Side-chain changes in a minibinder against ClpS

The target was the ATP-dependent Clp protease adapter protein ClpS from Syntrophus aciditrophicus.

Target sequence: MQNETDVIKNFDQELNIEWEDKVMEPRMYRVILHNDHYTTMDFVVQILMTIFHKPAAQATRIMLDVHRKGQGVCGVYTYDIASTKIAQVHFMARQNEYPLRCSMDEV

Starting binder sequence: SRAARRRRAARGAEELAEKLEGLAPEESEEVRRFFRRAIPSLRERMGEEAFNEQLSELAGMADKVDDRTLIRAARILLEPLLRQVDEAEQ

Predicted complex (target, then binder):
Amino acid sequence: MQNETDVIKNFDQELNIEWEDKVMEPRMYRVILHNDHYTTMDFVVQILMTIFHKPAAQATRIMLDVHRKGQGVCGVYTYDIASTKIAQVHFMARQNEYPLRCSMDEV
Amino acid sequence: SRAARRRRAARGAEELAEKLEGLAPEESEEVRRFFRRAIPSLRERMGEEAFNEQLSELAGMADKVDDRTLIRAARILLEPLLRQVDEAEQ
């Protein structure tokens, strides 16, 4: 008698926890710019200020990280937002004939 | 402390500004003229504290990149600021 009640209660709790975890905790992604030999420093700063909304001083520092370290972090976003920003970067870069690469990885 | 960090940041920004205003003759005349015009103008129009805040992140990078890279970055930072100040005075 008591075992049947406990099993039903435990099953409902496990299902609720699983669904809540999937809904309540979205995965976050780091968006990364990669250095290359053709994209200008000025264009990288423009990207950081316009697409990623960085203040000029911070955009310049991130651009220097891309230059010296080979990559720089632009921000952390949900998948859909990160995906949109990557597409925007690639569209602007290719429109200006730059090979600038932007990617994401899970935080 | 917060006060010590602000003094260190301000000193770094002041040192960078002095370096940019005193660039050697090997740098192009255009680049040298830009900094000699932009830095006093921005300092006057924005106020010293706000101007130093703009330079402080770049000043922290001064020992991490070569001088030519630093000069390019400084121009990229300051040109838009100067244009914004100039446009506001139209």

Nothing was measured at the bench: all structures and all effects on binding were computed predictions.

1. The binder with V31Q+R72D was predicted to be a stronger hit than the starting baseline. Binder R72, in helix 4, had rested against target M41, which D72 only grazed. Binder T69 now met that methionine, and binder R75 formed a salt bridge with target D42, although binder E79 also approached this acid and binder M61 left target R61. Position 31, in helix 2, made no lasting contact in either form. Helix 4 may have settled more favorably, but neither change was tested alone. This mutant became the baseline.

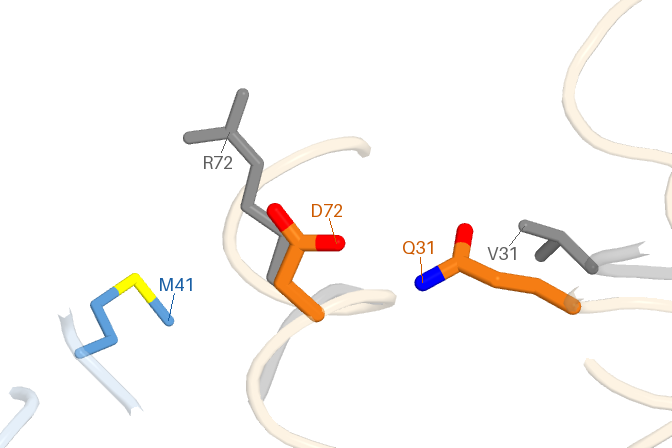
R72D and V31Q with target M41, showing old side chains in gray, new ones in orange and the target residue in blue. The close-ups each come from a single predicted structure, whose polar contacts are dashed; the text follows the consensus of the predictions, so the two can differ.

2. The short version for A73N+P80V: far worse predicted binding. In the baseline, these helix 4 residues had made nonpolar contacts, A73 with target L64 and P80 with target M49. The mutant could not be placed reliably on the target. A larger, polar asparagine may have fitted poorly where alanine had met leucine, but the valine could also have been responsible. The baseline was kept.

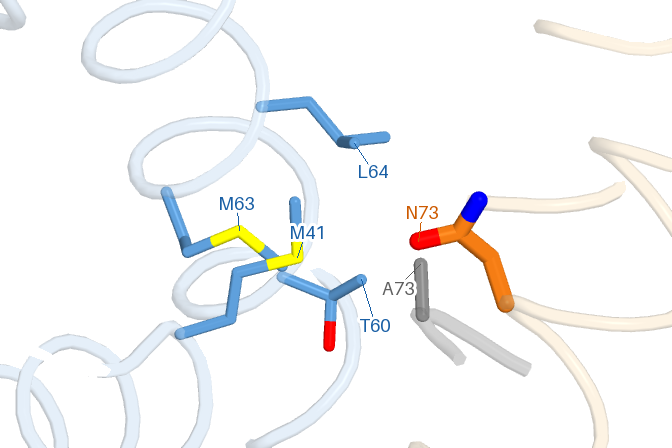
A73N with target M41, T60, M63 and L64.

3. Relative to the baseline, M61S+L77E was predicted to bind much worse. Binder M61, in helix 3, had lain against target L64 and R68, while binder L77, in helix 4, had covered target A56 and A57. No trustworthy arrangement emerged for the mutant. Burying a carboxylate against alanines would cost it water without supplying a partner charge, which made L77E a plausible, though unproven, cause. Both changes were dropped.

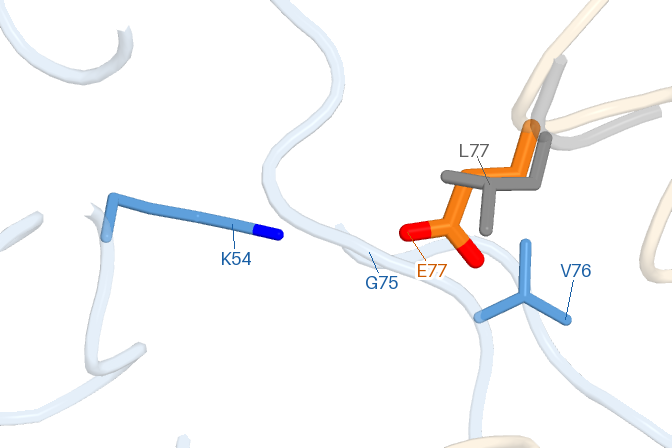
L77E with target K54, G75 and V76, the old binder superimposed on the new pose.

4. Predicted binding to the target under Q54I was impaired. This helix 3 position only brushed target A57, whether as glutamine or isoleucine. Elsewhere, binder L58 reached target T60, binder T69 exchanged its contact with target M41 for a hydrogen bond to target H67, and binder E79 moved away from target D42. These shifts did not readily explain the loss. Glutamine stayed.

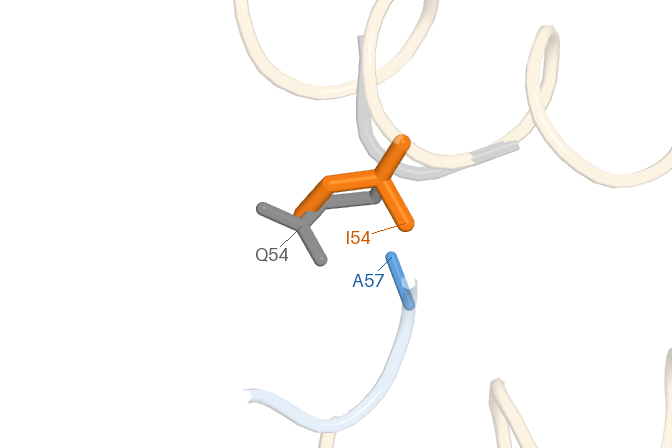
Q54I with target A57.

5. The computed effect of K64Y on binding, judged against the baseline, was neutral. Tyrosine at this helix 3 position leaned on target R68 as lysine had, while binder V65 lost its contact with that arginine. Either an aliphatic stem or an aromatic ring can lie along an arginine, so the exchange may have replaced one adequate surface with another. It was not carried forward.

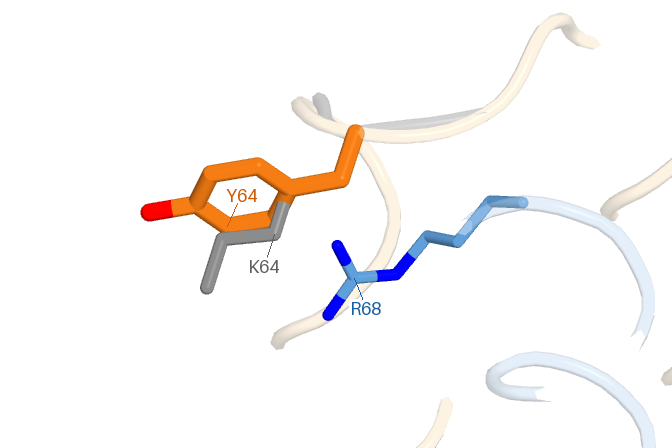
K64Y with target R68.

6. After V65E+L77M, the binder was expected to hold the target more loosely than the baseline did. In the binder's loop, V65 had touched target R68; E65 formed a salt bridge with it and met target L64. Binder M77 kept leucine's contacts with target A56 and A57 and added target T60, while binder Q54 and E57 also engaged target A57. However, binder M61 lost target R68, and binder T69 lost target M41. New contacts, even a salt bridge, did not guarantee a better prediction, and the pair was set aside.

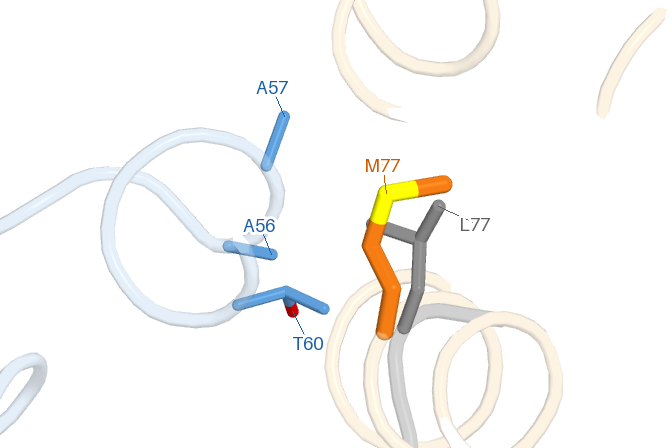
L77M with target A56, A57 and T60.

7. The binder with E57W+L77T was modelled as a hit comparable to the baseline. In helix 3, binder E57 had formed a salt bridge with target R61; tryptophan instead lay across target R61 and L64. Binder T77 retained target A56 and A57 and hydrogen-bonded to target T60. Binder M61, K64 and T69 lost contact with target L64, R68 and M41, respectively. Gains and losses may have cancelled. A small polar residue was thus tolerated at 77 in this pairing, but the baseline stood.

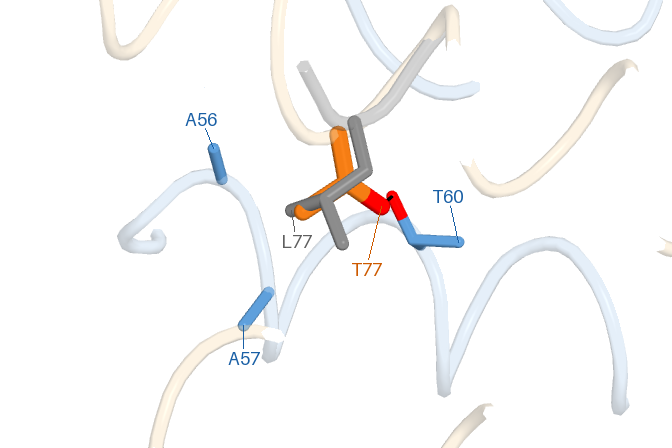
L77T with target A56, A57 and T60.

8. The short version for R32L: likely no change in predicted binding. Neither residue at this helix 2 position engaged the target consistently. Some contacts shifted elsewhere: binder M61 and K64 approached target R61, the lysine bringing a matching charge, while binder V65, T69 and E79 drew away from their target neighbors. The rearrangement brought no evident benefit, and R32 was retained.

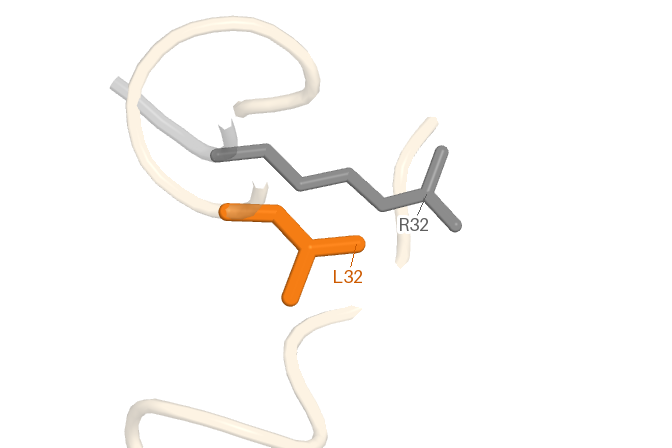
R32L, with no target residue near enough to be drawn.

9. Relative to the baseline, R37E+E57I was predicted to bind slightly better. Binder position 57 gave up its salt bridge with target R61, and isoleucine settled against both that arginine and target A57. Together with the tryptophan in mutant 7, this suggested that nonpolar contact could substitute for the charge pair. Binder position 37, in helix 2, had no regular target partner before or after, though an effect of its charge reversal could not be excluded. Both changes entered the baseline.

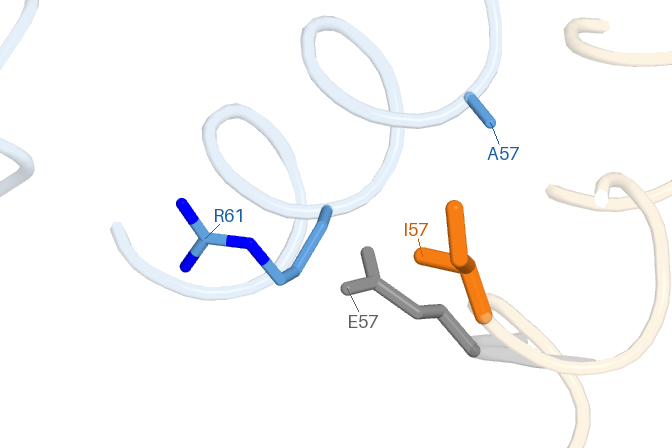
E57I with target A57 and R61.

10. Modelled binding under Q54R+V65I was severely impaired. Binder R54 made fuller contact with target A57 than glutamine had, and binder I65 added target L64 to valine's contact with target R68. In helix 4, binder L81 reached target A56, but binder R75 lost its salt bridge to target D42, and binder E79 also withdrew from that acid. The larger side chains may have shifted the binder at the expense of this salt bridge. Neither was adopted.

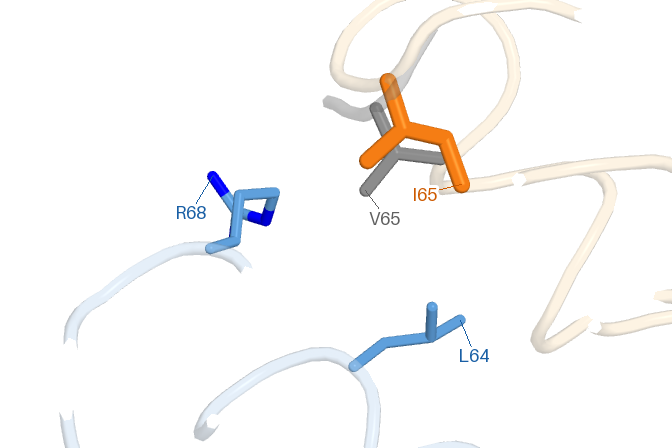
V65I with target L64 and R68.

11. The predicted effect of A73S+L77F on binding, judged against the baseline, was a large reduction. Binder A73 had sat against target L64, and binder L77 against target A56, A57 and T60. The mutant's placement was too uncertain to assign new contacts. Serine added polarity beside a leucine, and phenylalanine may have been too bulky for the surface of the target helix; either could have disturbed the fit. The baseline remained.

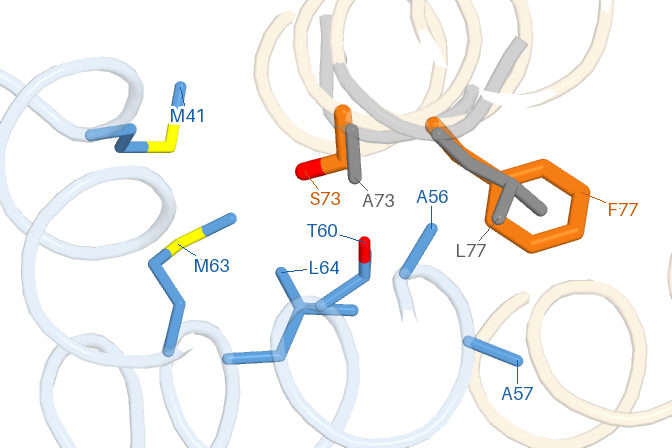
L77F and A73S with target M41, A56, A57, T60, M63 and L64.

12. After Q54I+L58Q+P80M, the binder was predicted to hold on far more loosely than the baseline. In helix 3, Q54 had only skimmed target A57, and L58 target T60 and L64, whereas binder P80 had rested on target M49 and A56. No dependable bound structure resulted. Q54I had already been unfavorable alone, but added polarity at 58 or bulk at 80 might have deepened the loss. All were discarded.

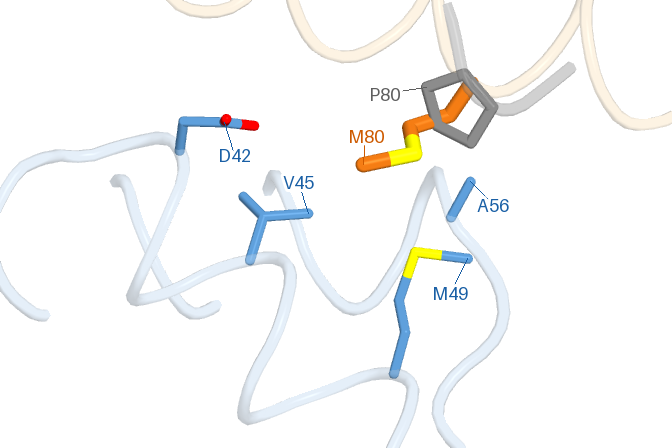
P80M with target D42, V45, M49 and A56.

13. The binder with M61E was, by prediction, a hit on a par with the baseline. Methionine had contacted target L64 and R68; glutamate contacted target R61 and L64 and came near the negatively charged target D65. Its carbon stem apparently preserved enough nonpolar contact, while attraction to the arginine may have offset repulsion from the aspartate. The baseline kept methionine.

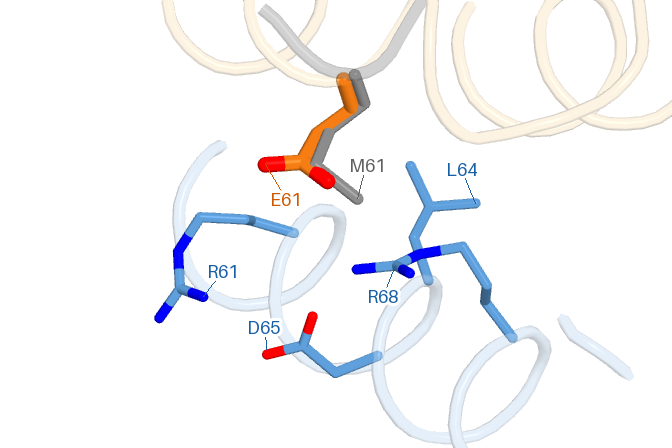
M61E with target R61, L64, D65 and R68.

14. The short version for P80A: better expected binding. Proline had touched target M49 and A56, and alanine kept only the former. In helix 3, binder Q54 now lay against target A57 and hydrogen-bonded to its backbone, and binder M61 regained target R61. Proline lacks the amide hydrogen needed for regular helical bonding, so alanine may have relaxed helix 4 and let both helices seat better without adding bulk. This single change was carried into the baseline.

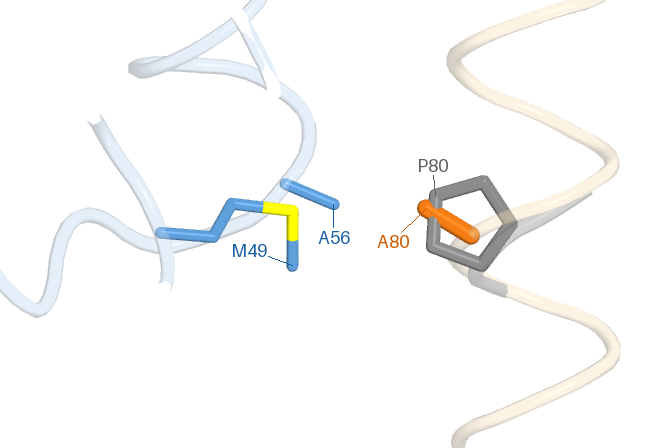
P80A with target M49 and A56.

15. Relative to the baseline, I76Y was computed to bind far worse. Binder I76, in helix 4, had nestled among target M41, D42 and V45, and with tyrosine the binder found no convincing position. Because the change came alone, the loss could be assigned to this site. The largely nonpolar patch probably suited a compact aliphatic side chain and could not accommodate a long ring tipped with a hydroxyl. Isoleucine stayed.

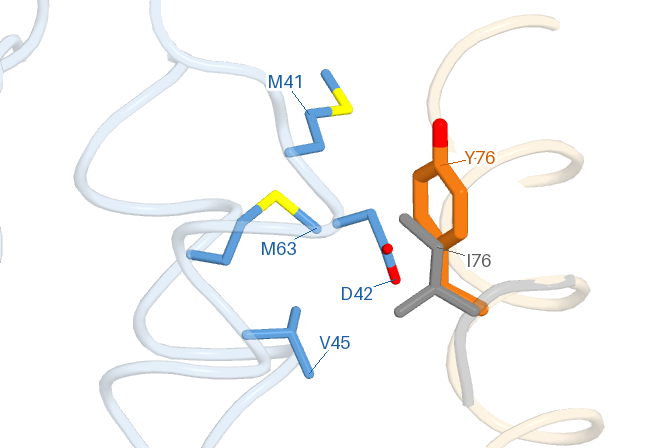
I76Y with target M41, D42, V45 and M63.

16. Predicted binding under M61E, now on the baseline containing A80, was preserved. Methionine had spanned target R61, L64 and R68. Glutamate kept the first two and again sat near target D65, while binder V65 lost target R68. The agreement with mutant 13 suggested that position 61 did not depend on methionine in particular. The baseline was unchanged.

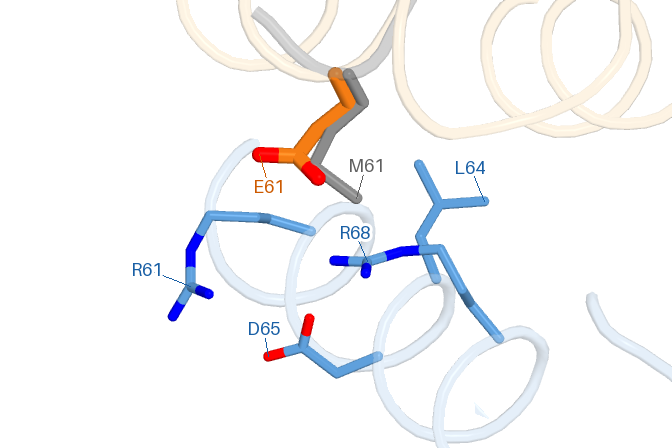
M61E shown among target R61, L64, D65 and R68.

17. The modelled effect of K64E+T69E on binding, judged against the baseline, was a reduction. Binder E64 kept lysine's contact with target R68, adding a salt bridge and a backbone hydrogen bond, but lay near target D65. Binder T69 had touched target H67; E69 also hydrogen-bonded to it and reached target M41. Although binder L58 and V65 gained contacts, binder Q54 lost its hydrogen bond, binder M61 left target R68, and binder D72 left target M41. Those losses and the repulsion between acids may have outweighed the gains. The pair was rejected.

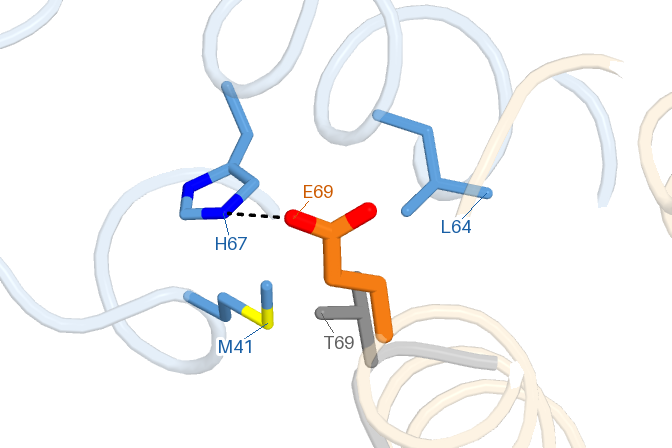
T69E with target M41, L64 and H67.

18. After I57V, the binder was expected to hold the target about as tightly as the baseline did. Valine touched target A57 and R61 just as isoleucine had, and binder L58 gained target T60. The extra carbon of isoleucine seemed dispensable, but with no advantage to valine, I57 remained.

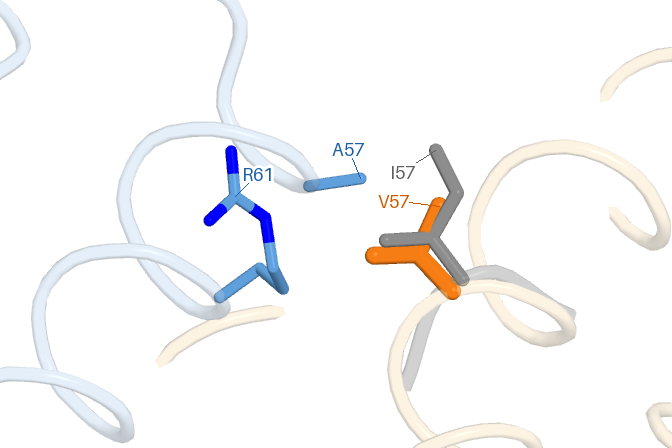
I57V with target A57 and R61.

19. The binder with E27M+M61E+Q84V was predicted to be a slightly stronger hit than the baseline. Loop position 27 had no persistent target contact either way. Binder E61 again kept target R61 and L64, gave up target R68 and neared target D65. In helix 4, Q84 had grazed target M49 and A56, and V84 grazed only the methionine. Binder T69 traded its nonpolar contact with target H67 for a hydrogen bond, binder L81 met target A56, and binder V65 left target R68. Since M61E alone had been neutral, the gain presumably involved the other changes or the combination. All were kept.

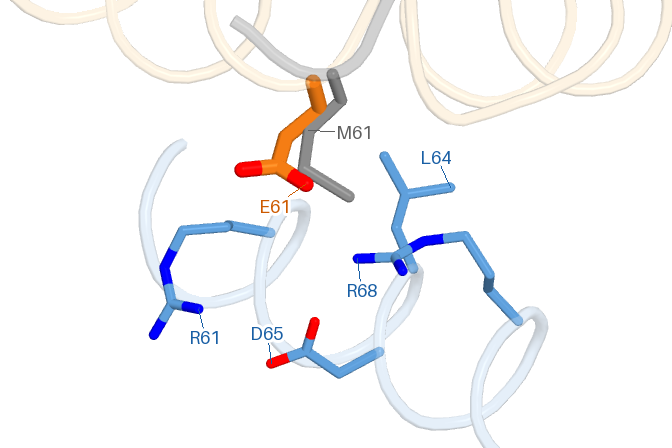
M61E beside target R61, L64, D65 and R68.

Mutant 19 was the best of the series, with a confidently modelled interface and far better predicted binding than the start. It carried E27M+V31Q+R37E+E57I+M61E+R72D+P80A+Q84V.

Final binder sequence: SRAARRRRAARGAEELAEKLEGLAPEMSEEQRRFFREAIPSLRERMGEEAFNEQLSILAGEADKVDDRTLIDAARILLEALLRVVDEAEQ

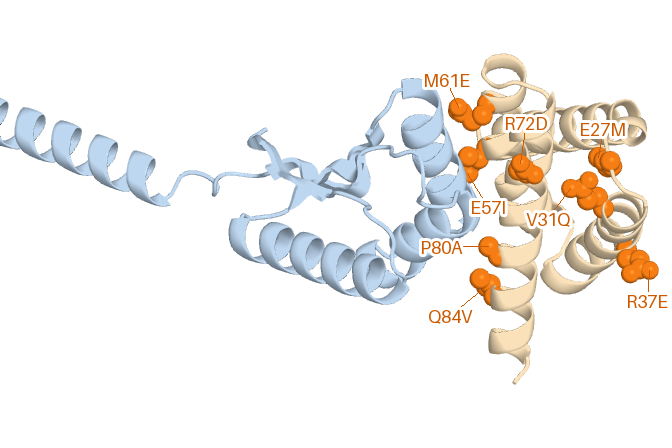
The whole final complex, with the target in pale blue, the binder in pale orange and side chains that differ from the start as orange spheres.

The predictions favored a binder whose helix 4 presented compact nonpolar side chains: A73 against target L64, I76 against target M41, D42 and V45, L77 against target A56 and A57, A80 against target M49, and L81 against target A56. Alanine was preferred to proline at 80. Polar contacts accompanied this surface, with binder R75 bridging to target D42 and binder T69 hydrogen-bonding to target H67. Aspartate at 72 was favored over arginine, though tested only alongside V31Q.

On helix 3, the predictions favored glutamine at 54, able to bond to the backbone of target A57, and accepted either isoleucine or valine at 57, against target A57 and R61. Binder positions 61 and 64 were tolerant, taking methionine or glutamate beside target L64, and lysine or tyrosine beside target R68, respectively.

The clearest changes to avoid were I76Y and Q54I, each unfavorable alone. The predictions also disfavored combinations that placed polar residues at binder position 73, glutamate, methionine or phenylalanine at 77, valine or methionine at 80, larger residues at 65, or acids at both 64 and 69, although individual blame there remained uncertain. Overall, they favored preserving the close fit of helix 4 over adding bulk or extra salt bridges to target R68.